Substitutions in a nanobody directed against a fungal dynein light chain

The target was the roadblock-type dynein light chain of Cryptococcus neoformans var. grubii.

Target sequence: MQSAPEVETTLARLSTYRNIRGVMVLTRTRHTADTSNTSDTAVLQTTGTVFEGDGGKRYASAVESIVGGVTKALKECDESDEPKFMRIRTKKHELIITPDDKYVLVVLQDPGQ

Starting nanobody, numbered sequentially along the chain: QVQLQESGGGLVQPGGSLRLSCAASGDFDSVLAVGWYRQAPGHQRELVAVKILLRKPDYTESVKGRFTISRDNARKMVYLQMNSLKPEDTAVYYCNADSTIPSSSRSDDYDYWGQGTQVTVSS

Backbone model:
């Protein structure tokens, strides 16, 4: 996983693009002694008003649930598998989630304009 | 839209090195993932290397330690440094990008591809 300067440059690059409503980086911590394979996530950095305040907290919680559920489902099919890139189109937005060992990068965007 | 054009392929002896370049034009800042694929005659196209956002680069097992993918946003370039080349690396190499913007009016196609560059490793 990459350094803090890479996180900042990535957020800066993505945040200048007009169809992107917000970018959020979550940190991850795994508790390897825990048989449940749980992880803690915390908001490290955000851009965009959609992720300010309660919006950021709600999306962070939602993303944690999505990553956890997808990871569990994939491991039932192949124990060594993991999600790398998810693109989820909703009625209002497109949510892109790229989980890694230390970070989860989240992009919320609109289709066109 | 993103257009990709590869260069840097050629003929090289086993053990040699090549650096493939992929020049991007258009909306490169919207690109979330970059990759290199290759296709040998009679085989399906296979992933060689990929760099997704903040993730560490991923490589197919046969090239780990020999190949390095990199992305230069300022120059709008993607590179594949190929060291210790083997005859088995002979293929057409394609640059790939996955963007936040669909490649066409179809909303499910986010991939952009170059035209490919031939790499031939022979004694």
């Amino acid at each position: 996983m990459q350094s803090a300067p890479e996180v900042e440059t990535t957020l800066a690059r993505l945040s200048t693009y007009r169809n992107i409503r917000g970018v959020m980086v979550l940190t991850r911590t795994r508790h390897t002694a825990d048989t449940s394979n749980t992880s803690d996530t915390a908001v490290l950095q955000t851009t965009g008003t959609v992720f300010e305040g309660d919006g950021g907290k709600r999306y962070a919680s939602a993303v944690e649930s999505i990553v956890g559920g997808v990871t569990k489902a994939l491991k039932e099919c192949d124990e060594s598998d993991e999600p790398k890139f998810m693109r989820i189109r909703t009625k209002k937005h497109e949510l892109i989630i790229t989980p890694d060992d230390k970070y989860v990068l989240v992009v919320l965007q609109d289709p066109g304009q | 839209q993103v257009q990709l054009q590869e260069s840097g392929g050629g003929l090289v002896q086993p053990g040699g090195s090549l650096r493939l370049s992929c020049a991007a034009s258009g909306d490169f800042d919207s690109v979330l993932a970059v990759g290199w694929y290759r296709q040998a005659p009679g085989h399906q196209r296979e992933l060689v290397a990929v760099k997704i956002l903040l993730r560490k680069p991923d490589y197919t097992e046969s090239v780990k330690g020999r190949f390095t993918i990199s992305r230069d946003n300022a120059r709008k370039m993607v590179y594949l440094q190929m060291n210790s080349l083997k005859p088995e690396d002979t293929a057409v190499y394609y640059c790939n990008a996955d963007s936040t913007i669909p490649s066409s009016s179809r909303s499910d196609d986010y991939d952009y591809w170059g035209q490919g560059t031939q790499v031939t490793v022979s004694s």

All structures described here, and all gains and losses in binding, were computed rather than measured.

The first mutant had threonine in place of the binder's Asp58 and arginine in place of Tyr110. Asp58 had formed a salt bridge with target Lys84, while Tyr110 lay against target Arg87 and Glu94 and hydrogen-bonded to Arg89 and Glu94. Predicted affinity fell below that of the parent, the best design so far. No reliable pose emerged. Removing a salt bridge and bringing a positive charge toward two target arginines may both have hurt.

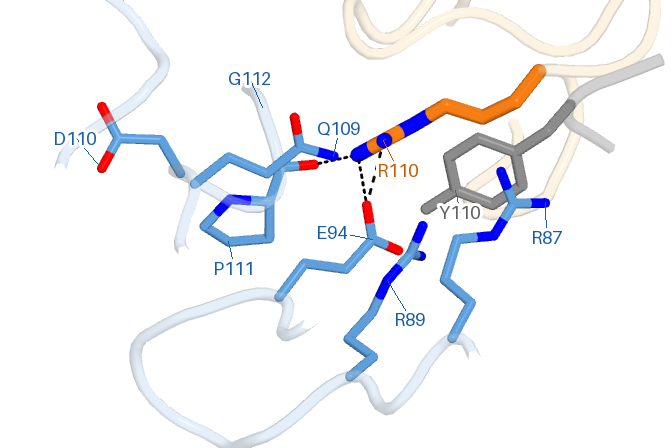
Arginine in place of binder Tyr110, with target Arg87, Arg89 and Glu94; in close-ups, old side chains are gray, new ones orange and target residues blue. Here and below, any dashes link polar atoms that lie close in one sampled model; only those that persist from model to model count as bonds in the text.

The next mutant placed tyrosine at binder Arg55, valine at Thr100 and glutamate at Tyr110. Arg55 had paired with target Asp100, and Thr100 had touched target Gln109. Predicted binding worsened, and the complex could not be modelled with confidence. The lost charge pair and the lost ring at 110 were both possible causes.

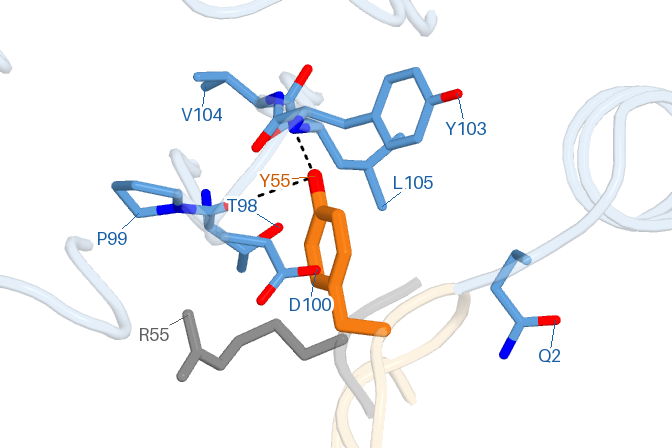
Tyrosine in place of binder Arg55, with target Thr98, Pro99 and Asp100.

In CDR1, alanine replaced Ser30, which touched target Tyr17, and proline replaced Leu32, which rested on target Phe85 and Ile96. Under these substitutions, computed affinity moved downward. The binding geometry was uncertain, but proline restricts the backbone and reaches less far than leucine, so it may have suited this hydrophobic patch poorly.

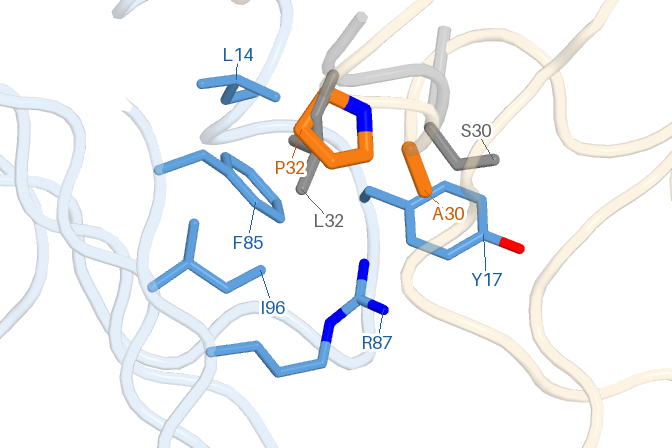
Proline at binder position 32 and alanine at 30, with target Tyr17, Phe85 and Ile96.

Isoleucine was then put in place of binder Leu54, leucine in place of Thr100 and alanine in place of Ser107. Leu54 had touched target Glu6, Val7, Thr10 and Leu105; Thr100 had met target Gln109; and Ser107 had hydrogen-bonded to target Arg89. Here the substitutions raised predicted binding, and the mutant became the parent. Ile54 kept the same neighbors, and Ala107 kept only the backbone bond. Leu100 reached target Leu14, Tyr17 and Ile20, with backbone bonds to Arg87 and Gln109. Covering that nonpolar surface was a likely benefit, although it was not tested alone.

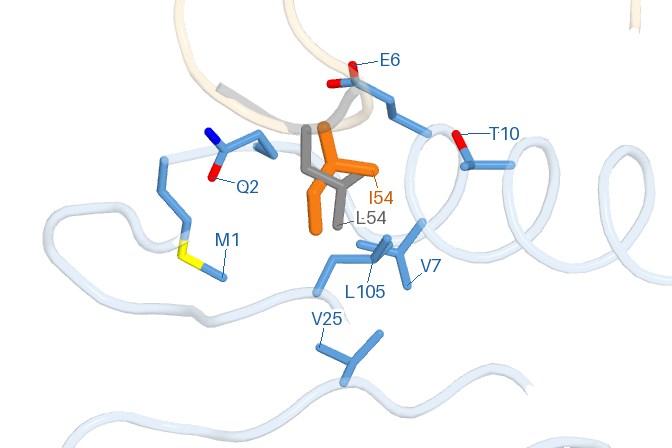
Isoleucine in place of binder Leu54, with target Glu6, Val7, Thr10 and Leu105.

Another mutant carried tyrosine at binder Ile52, histidine at Ser99 and threonine at Ser105. Ile52 had rested on target Phe85 and Thr98, Ser99 had a backbone bond to target Arg87, and Ser105 had no lasting contact. With these in place, the binder was predicted to bind much more weakly. It had no dependable pose, perhaps because the new rings crowded the interface.

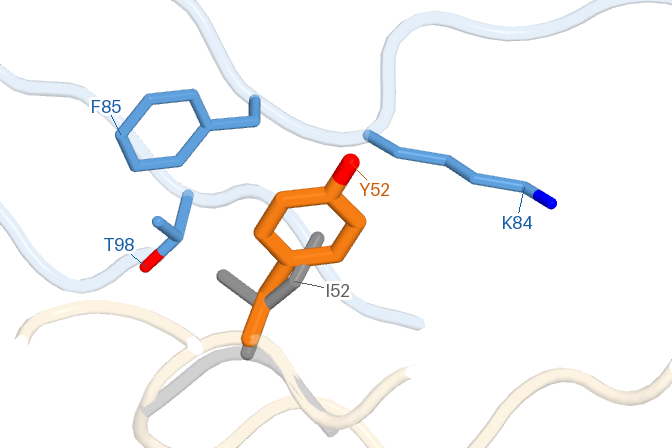
Tyrosine in place of binder Ile52, with target Lys84, Phe85 and Thr98.

In CDR3, glutamate replaced Asp98, the salt-bridge partner of target Arg87, and leucine replaced Ile101, which grazed target Asn19 and Gln109. Predicted affinity stood above that of the parent, and both substitutions were carried forward. Glu98 kept the bridge and also touched target Phe85, while Leu101 only brushed Asn19. The longer acid may have reached its partner more comfortably.

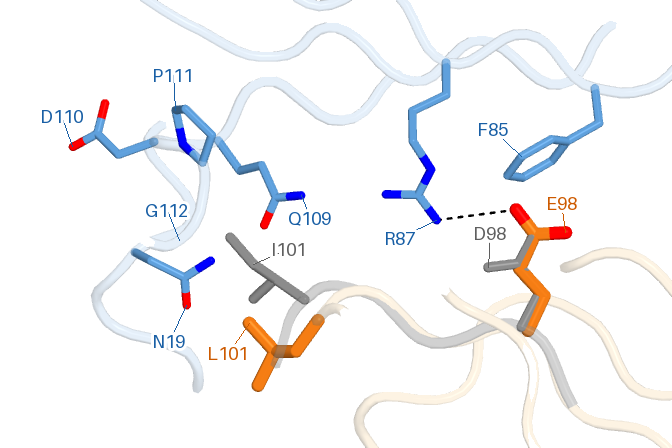
Glutamate at binder position 98 and leucine at 101, with target Asn19, Phe85, Arg87 and Gln109.

Glycine was next substituted for binder Pro102, which had no stable contact, and histidine for Tyr110, which hydrogen-bonded to target Arg89 and Glu94. Modelled binding worsened. His110 still lay against target Arg87 but made neither bond, probably because it lacked the reach of the tyrosine hydroxyl. Gly102 made no lasting contact and may have loosened the loop.

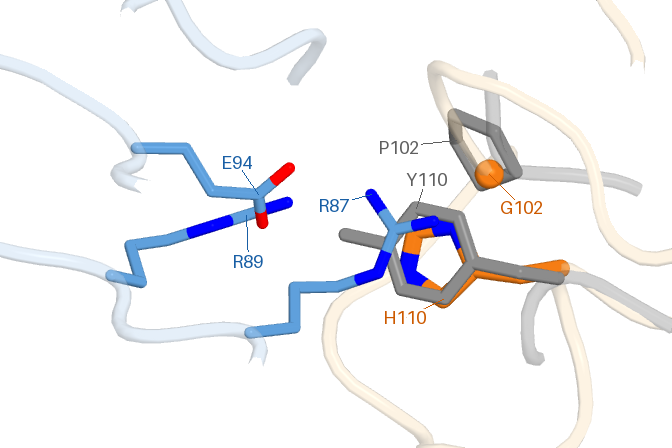
Histidine at binder position 110 and glycine at 102, with target Arg87, Arg89 and Glu94.

Proline in place of binder Leu32 was combined with phenylalanine in place of Leu100. The former leucine had touched target Phe85 and Ile96, and the latter Tyr17, Ile20 and Gln109. Expected affinity moved sharply downward, and no trustworthy complex was obtained. Altering both leucines probably disturbed the main hydrophobic contact.

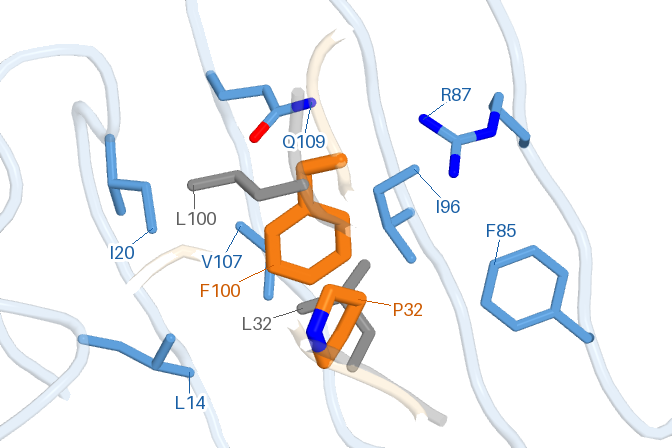
Phenylalanine at binder position 100 and proline at 32, with target Leu14, Ile20, Phe85 and Ile96.

The next mutant had leucine at binder Asp29, tyrosine at Ile54 and histidine at Tyr110. Asp29 had contacted target Arg13, Ile54 had fitted among target Glu6, Val7, Thr10 and Leu105, and Tyr110 had bonded to target Arg89 and Glu94. Here predicted binding was greatly lowered. The pose was unresolved, but a ring at 54 or the loss of an acid beside Arg13 could have added to any cost of His110.

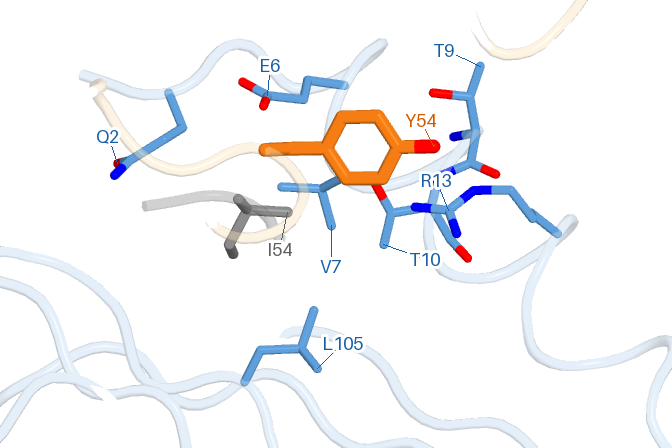
Tyrosine in place of binder Ile54, laid onto the parent's pose, with target Glu6, Val7, Thr10 and Leu105.

Isoleucine then replaced binder Leu32, tyrosine Leu100 and glutamate Leu101. These had respectively touched target Phe85 and Ile96, lain against Tyr17, Ile20 and Gln109, and skimmed Asn19. With these substitutions, the binder was expected to bind far worse. All three positions kept their neighbors, although Tyr100 lacked the backbone bond to target Arg87. So small a difference did not readily explain so large a decline.

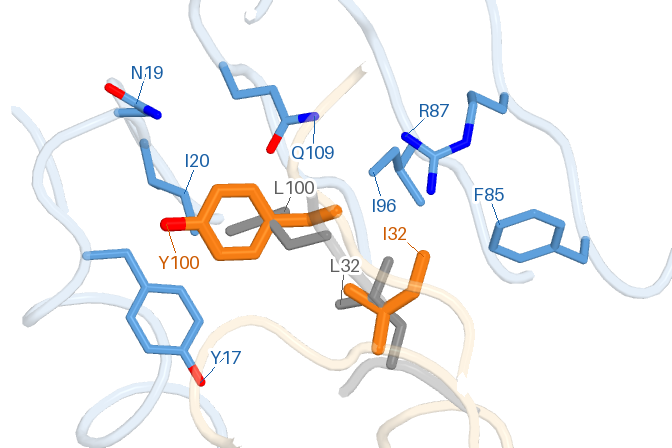
Tyrosine at binder position 100 and isoleucine at 32, with target Tyr17, Ile20, Phe85 and Ile96.

A further mutant placed tyrosine at binder Asp27, aspartate at Arg55 and isoleucine at Lys56. Asp27 had hydrogen-bonded to target Tyr17, while Arg55 and Lys56 formed salt bridges with target Asp100 and Asp101, respectively. Predicted affinity stood far below the parent's, with no credible pose. Exchanging two basic residues for an acid and a hydrocarbon probably suited this acidic target loop badly.

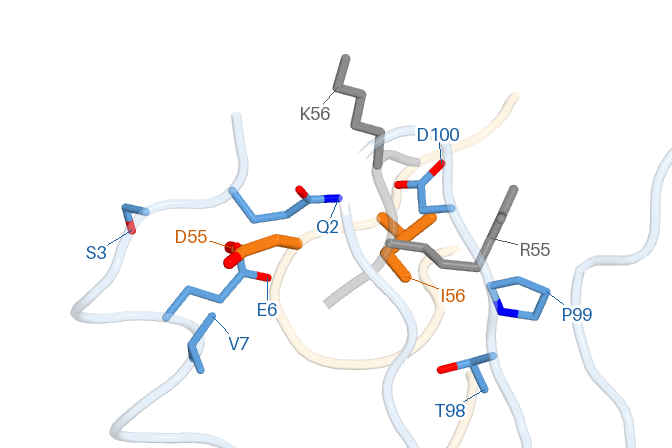
Aspartate at binder position 55 and isoleucine at 56, laid onto the parent's pose, with target Thr98, Pro99 and Asp100.

Binder Glu98, which met target Phe85 and Arg87, was returned to aspartate, and the noncontacting Pro102 was changed to glycine. Computed binding worsened. Asp98 retained both contacts and Gly102 grazed target Gly112, but binder Tyr110 lost its hydrogen bond to target Glu94. A shorter acid or a more flexible loop may have shifted CDR3.

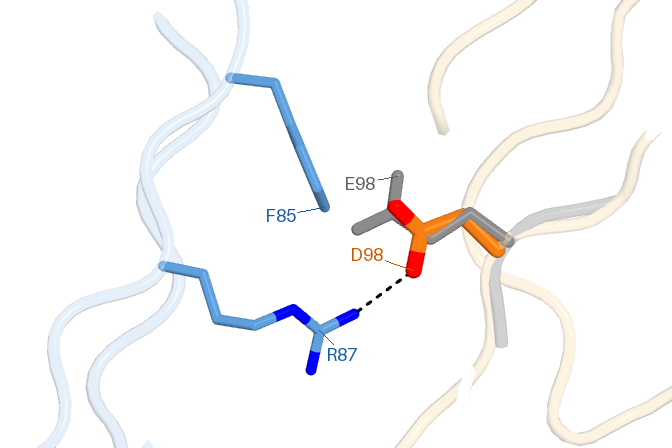
Aspartate in place of binder Glu98, with target Phe85 and Arg87.

Glutamate in place of binder Ile54 was tested with tyrosine in place of Leu100 and alanine in place of Leu101. Ile54 had lain by target Glu6 and Val7, Leu100 by target Tyr17 and Ile20, and Leu101 loosely by target Asn19. Predicted affinity moved steeply downward. No convincing pose was found; an acid near Glu6 and extra bulk at 100 were both plausible liabilities.

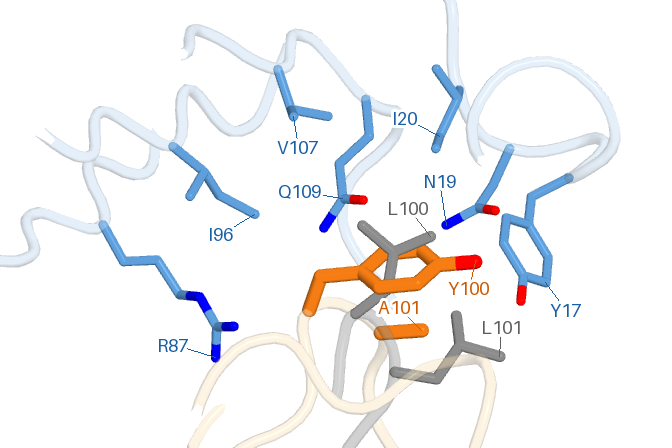
Tyrosine at binder position 100 and alanine at 101, with target Tyr17, Asn19, Ile20 and Gln109.

Tyrosine at binder Leu100, the neighbor of target Tyr17 and Ile20, was also paired with histidine at Asp29, the neighbor of target Arg13. Here the pair lowered predicted binding greatly and left the pose in doubt. Every mutant with an aromatic ring at 100 had fared badly, suggesting limited room there, though each carried other substitutions.

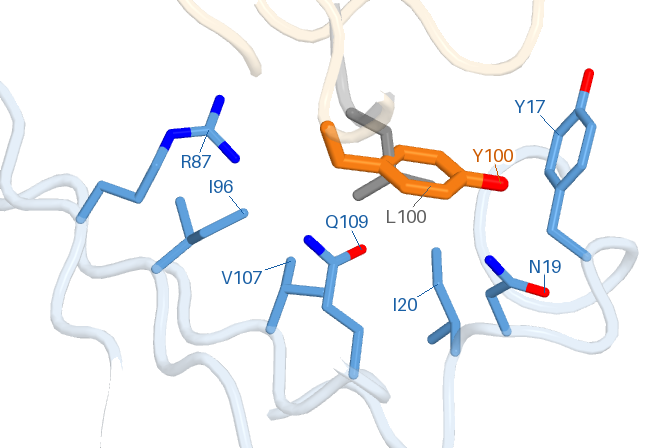
Tyrosine in place of binder Leu100, with target Tyr17, Ile20, Val107 and Gln109.

Isoleucine next replaced both binder Leu100 and Leu101, and glycine replaced Arg106. Leu100 had touched target Tyr17, Ile20 and Gln109, Leu101 had brushed target Asn19, and Arg106 had no regular partner. With these in place, the binder was modelled as binding much worse. Ile100 kept Tyr17 and Ile20 but lost its packing against Gln109 and its backbone bond to Arg87. Ile101 had no persistent contact, and Gly106 merely skimmed target Gln113. Branching close to the backbone may have hindered the fit of the loop.

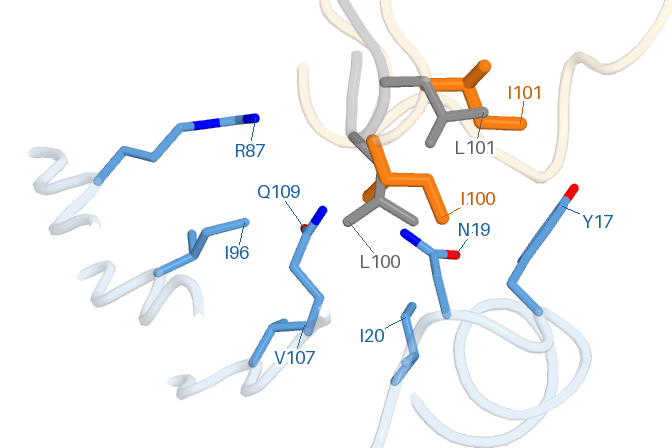
Isoleucine at binder positions 100 and 101, with target Tyr17, Asn19, Ile20 and Gln109.

Methionine was put in place of binder Ala33, which had no lasting contact, and glycine in place of Arg55, which bridged to target Asp100 but also lay near the like charge of target Lys84. Predicted affinity stood above that of the parent, and this mutant took its place. Met33 reached target Phe85, while Gly55 scarcely met Asp100. Binder Leu32 and Leu53 gained contact with target Leu14, and binder Ile52 shifted from Phe85 to Lys84. New nonpolar contacts and relief of repulsion may have outweighed the loss of salt bridges, including that of binder Lys51 with target Glu6.

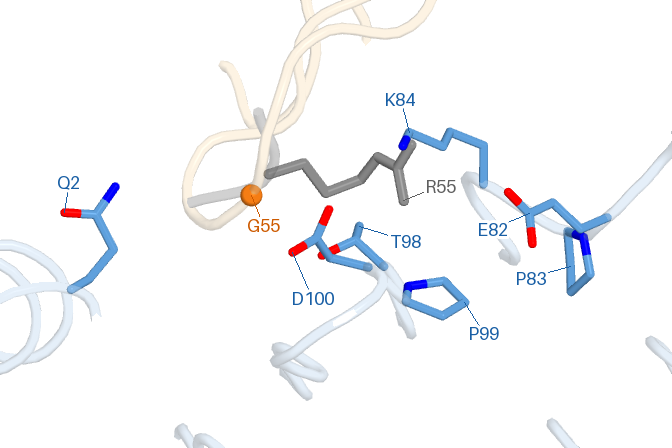
Glycine in place of binder Arg55, with target Lys84, Thr98, Pro99 and Asp100.

Aspartate and isoleucine were then restored in place of binder Glu98 and Leu101. In this parent, Glu98 still bridged to target Arg87, and Leu101 now lay against target Glu94, Gln109 and Pro111, with backbone bonds to Asn19 and Gln109. Predicted binding worsened greatly. Asp98 touched target Phe85 but lost the bridge, Ile101 only grazed target Tyr17, and binder Pro102 lost a backbone bond to Asn19. This CDR3 arrangement apparently depended on the longer acid, the shape of leucine, or both.

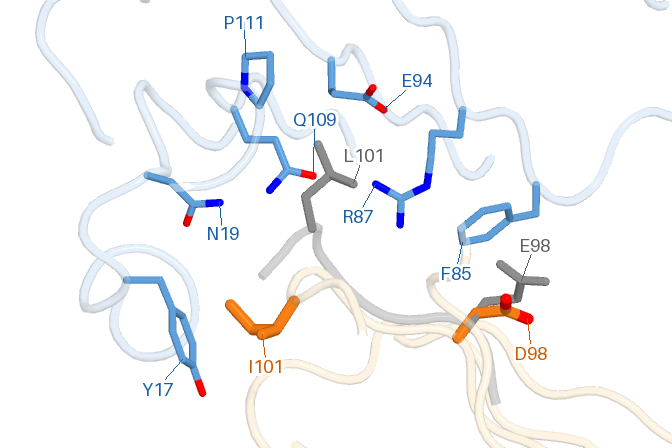
Isoleucine at binder position 101 and aspartate at 98, with target Asn19, Phe85, Arg87 and Gln109.

Another mutant had arginine at binder Asp27, isoleucine at Leu100 and tryptophan at Leu101. Asp27 had bonded to target Tyr17, Leu100 had covered target Tyr17, Ile20, Val107 and Gln109, and Leu101 had fitted against target Glu94, Gln109 and Pro111. Computed affinity moved far downward, without a reliable pose. Tryptophan may have been too large, although the other substitutions also altered established contacts.

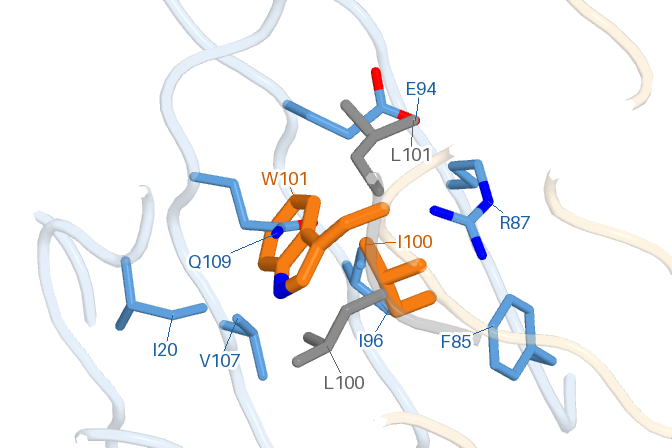
Tryptophan at binder position 101 and isoleucine at 100, laid onto the parent's pose, with target Ile20, Glu94, Val107 and Gln109.

Threonine replaced binder Ile54, which now touched target Thr10 and Tyr103, and phenylalanine replaced Leu101, beside target Glu94, Gln109 and Pro111. Here predicted binding was sharply lowered, and the complex was again uncertain. Less nonpolar surface at 54 or a rigid ring at 101 could have been responsible.

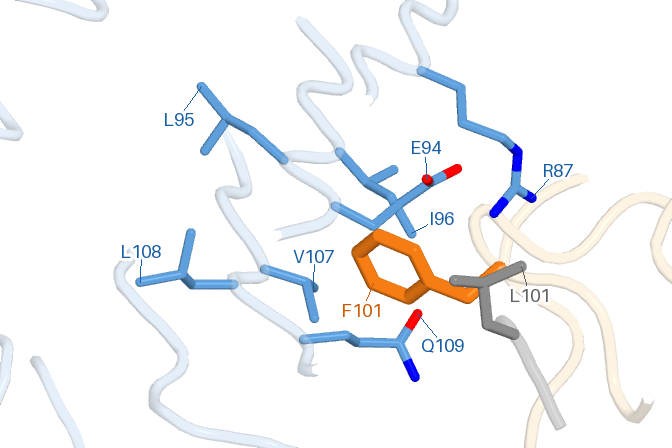
Phenylalanine in place of binder Leu101, laid onto the parent's pose, with target Glu94, Val107 and Gln109.

The best design overall was therefore the mutant that introduced Met33 and Gly55, and it also carried Ile54, Glu98, Leu100, Leu101 and Ala107. It was predicted to bind far better than the starting nanobody, with a confidently modelled interface.

Final sequence: QVQLQESGGGLVQPGGSLRLSCAASGDFDSVLMVGWYRQAPGHQRELVAVKILIGKPDYTESVKGRFTISRDNARKMVYLQMNSLKPEDTAVYYCNAESLLPSSSRADDYDYWGQGTQVTVSS

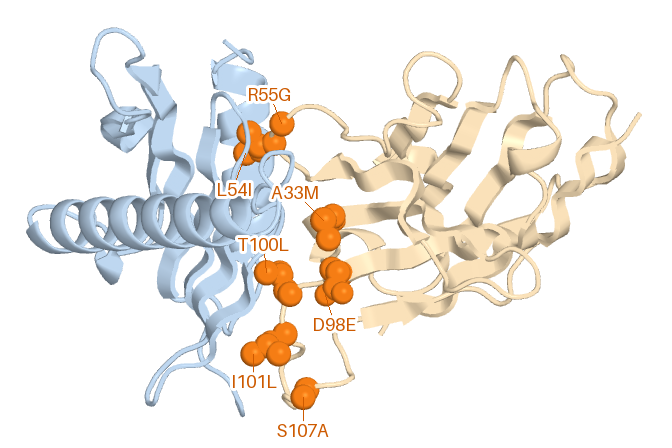
The final complex, with the target pale blue, the binder pale orange and side chains that differ from the start as orange spheres.

The predictions favored nonpolar, nonaromatic side chains at the center of this interface. Binder Leu32, Met33, Ile52, Leu53 and Ile54 covered a surface including target Thr10, Leu14, Phe85, Ile96, Thr98 and Leu105. Binder Leu100 lay against target Tyr17, Ile20 and Val107, and Leu101 against Gln109 and Pro111. Around these, the models favored binder acids with suitable partners: Glu98 for target Arg87, Asp58 for Lys84, Asp27 for Tyr17 and Asp29 beside Arg13. Pro102 and Tyr110 were best retained, whereas position 55 tolerated glycine alongside Met33.

The predictions argued against proline at binder position 32, rings at 52, 54, 100 or 101, isoleucine at 100 or 101, and polar residues at 54 or an acid at 55. Because every mutant combined substitutions, these preferences remained inferences, best supported where the same pattern recurred, as at positions 100 and 110.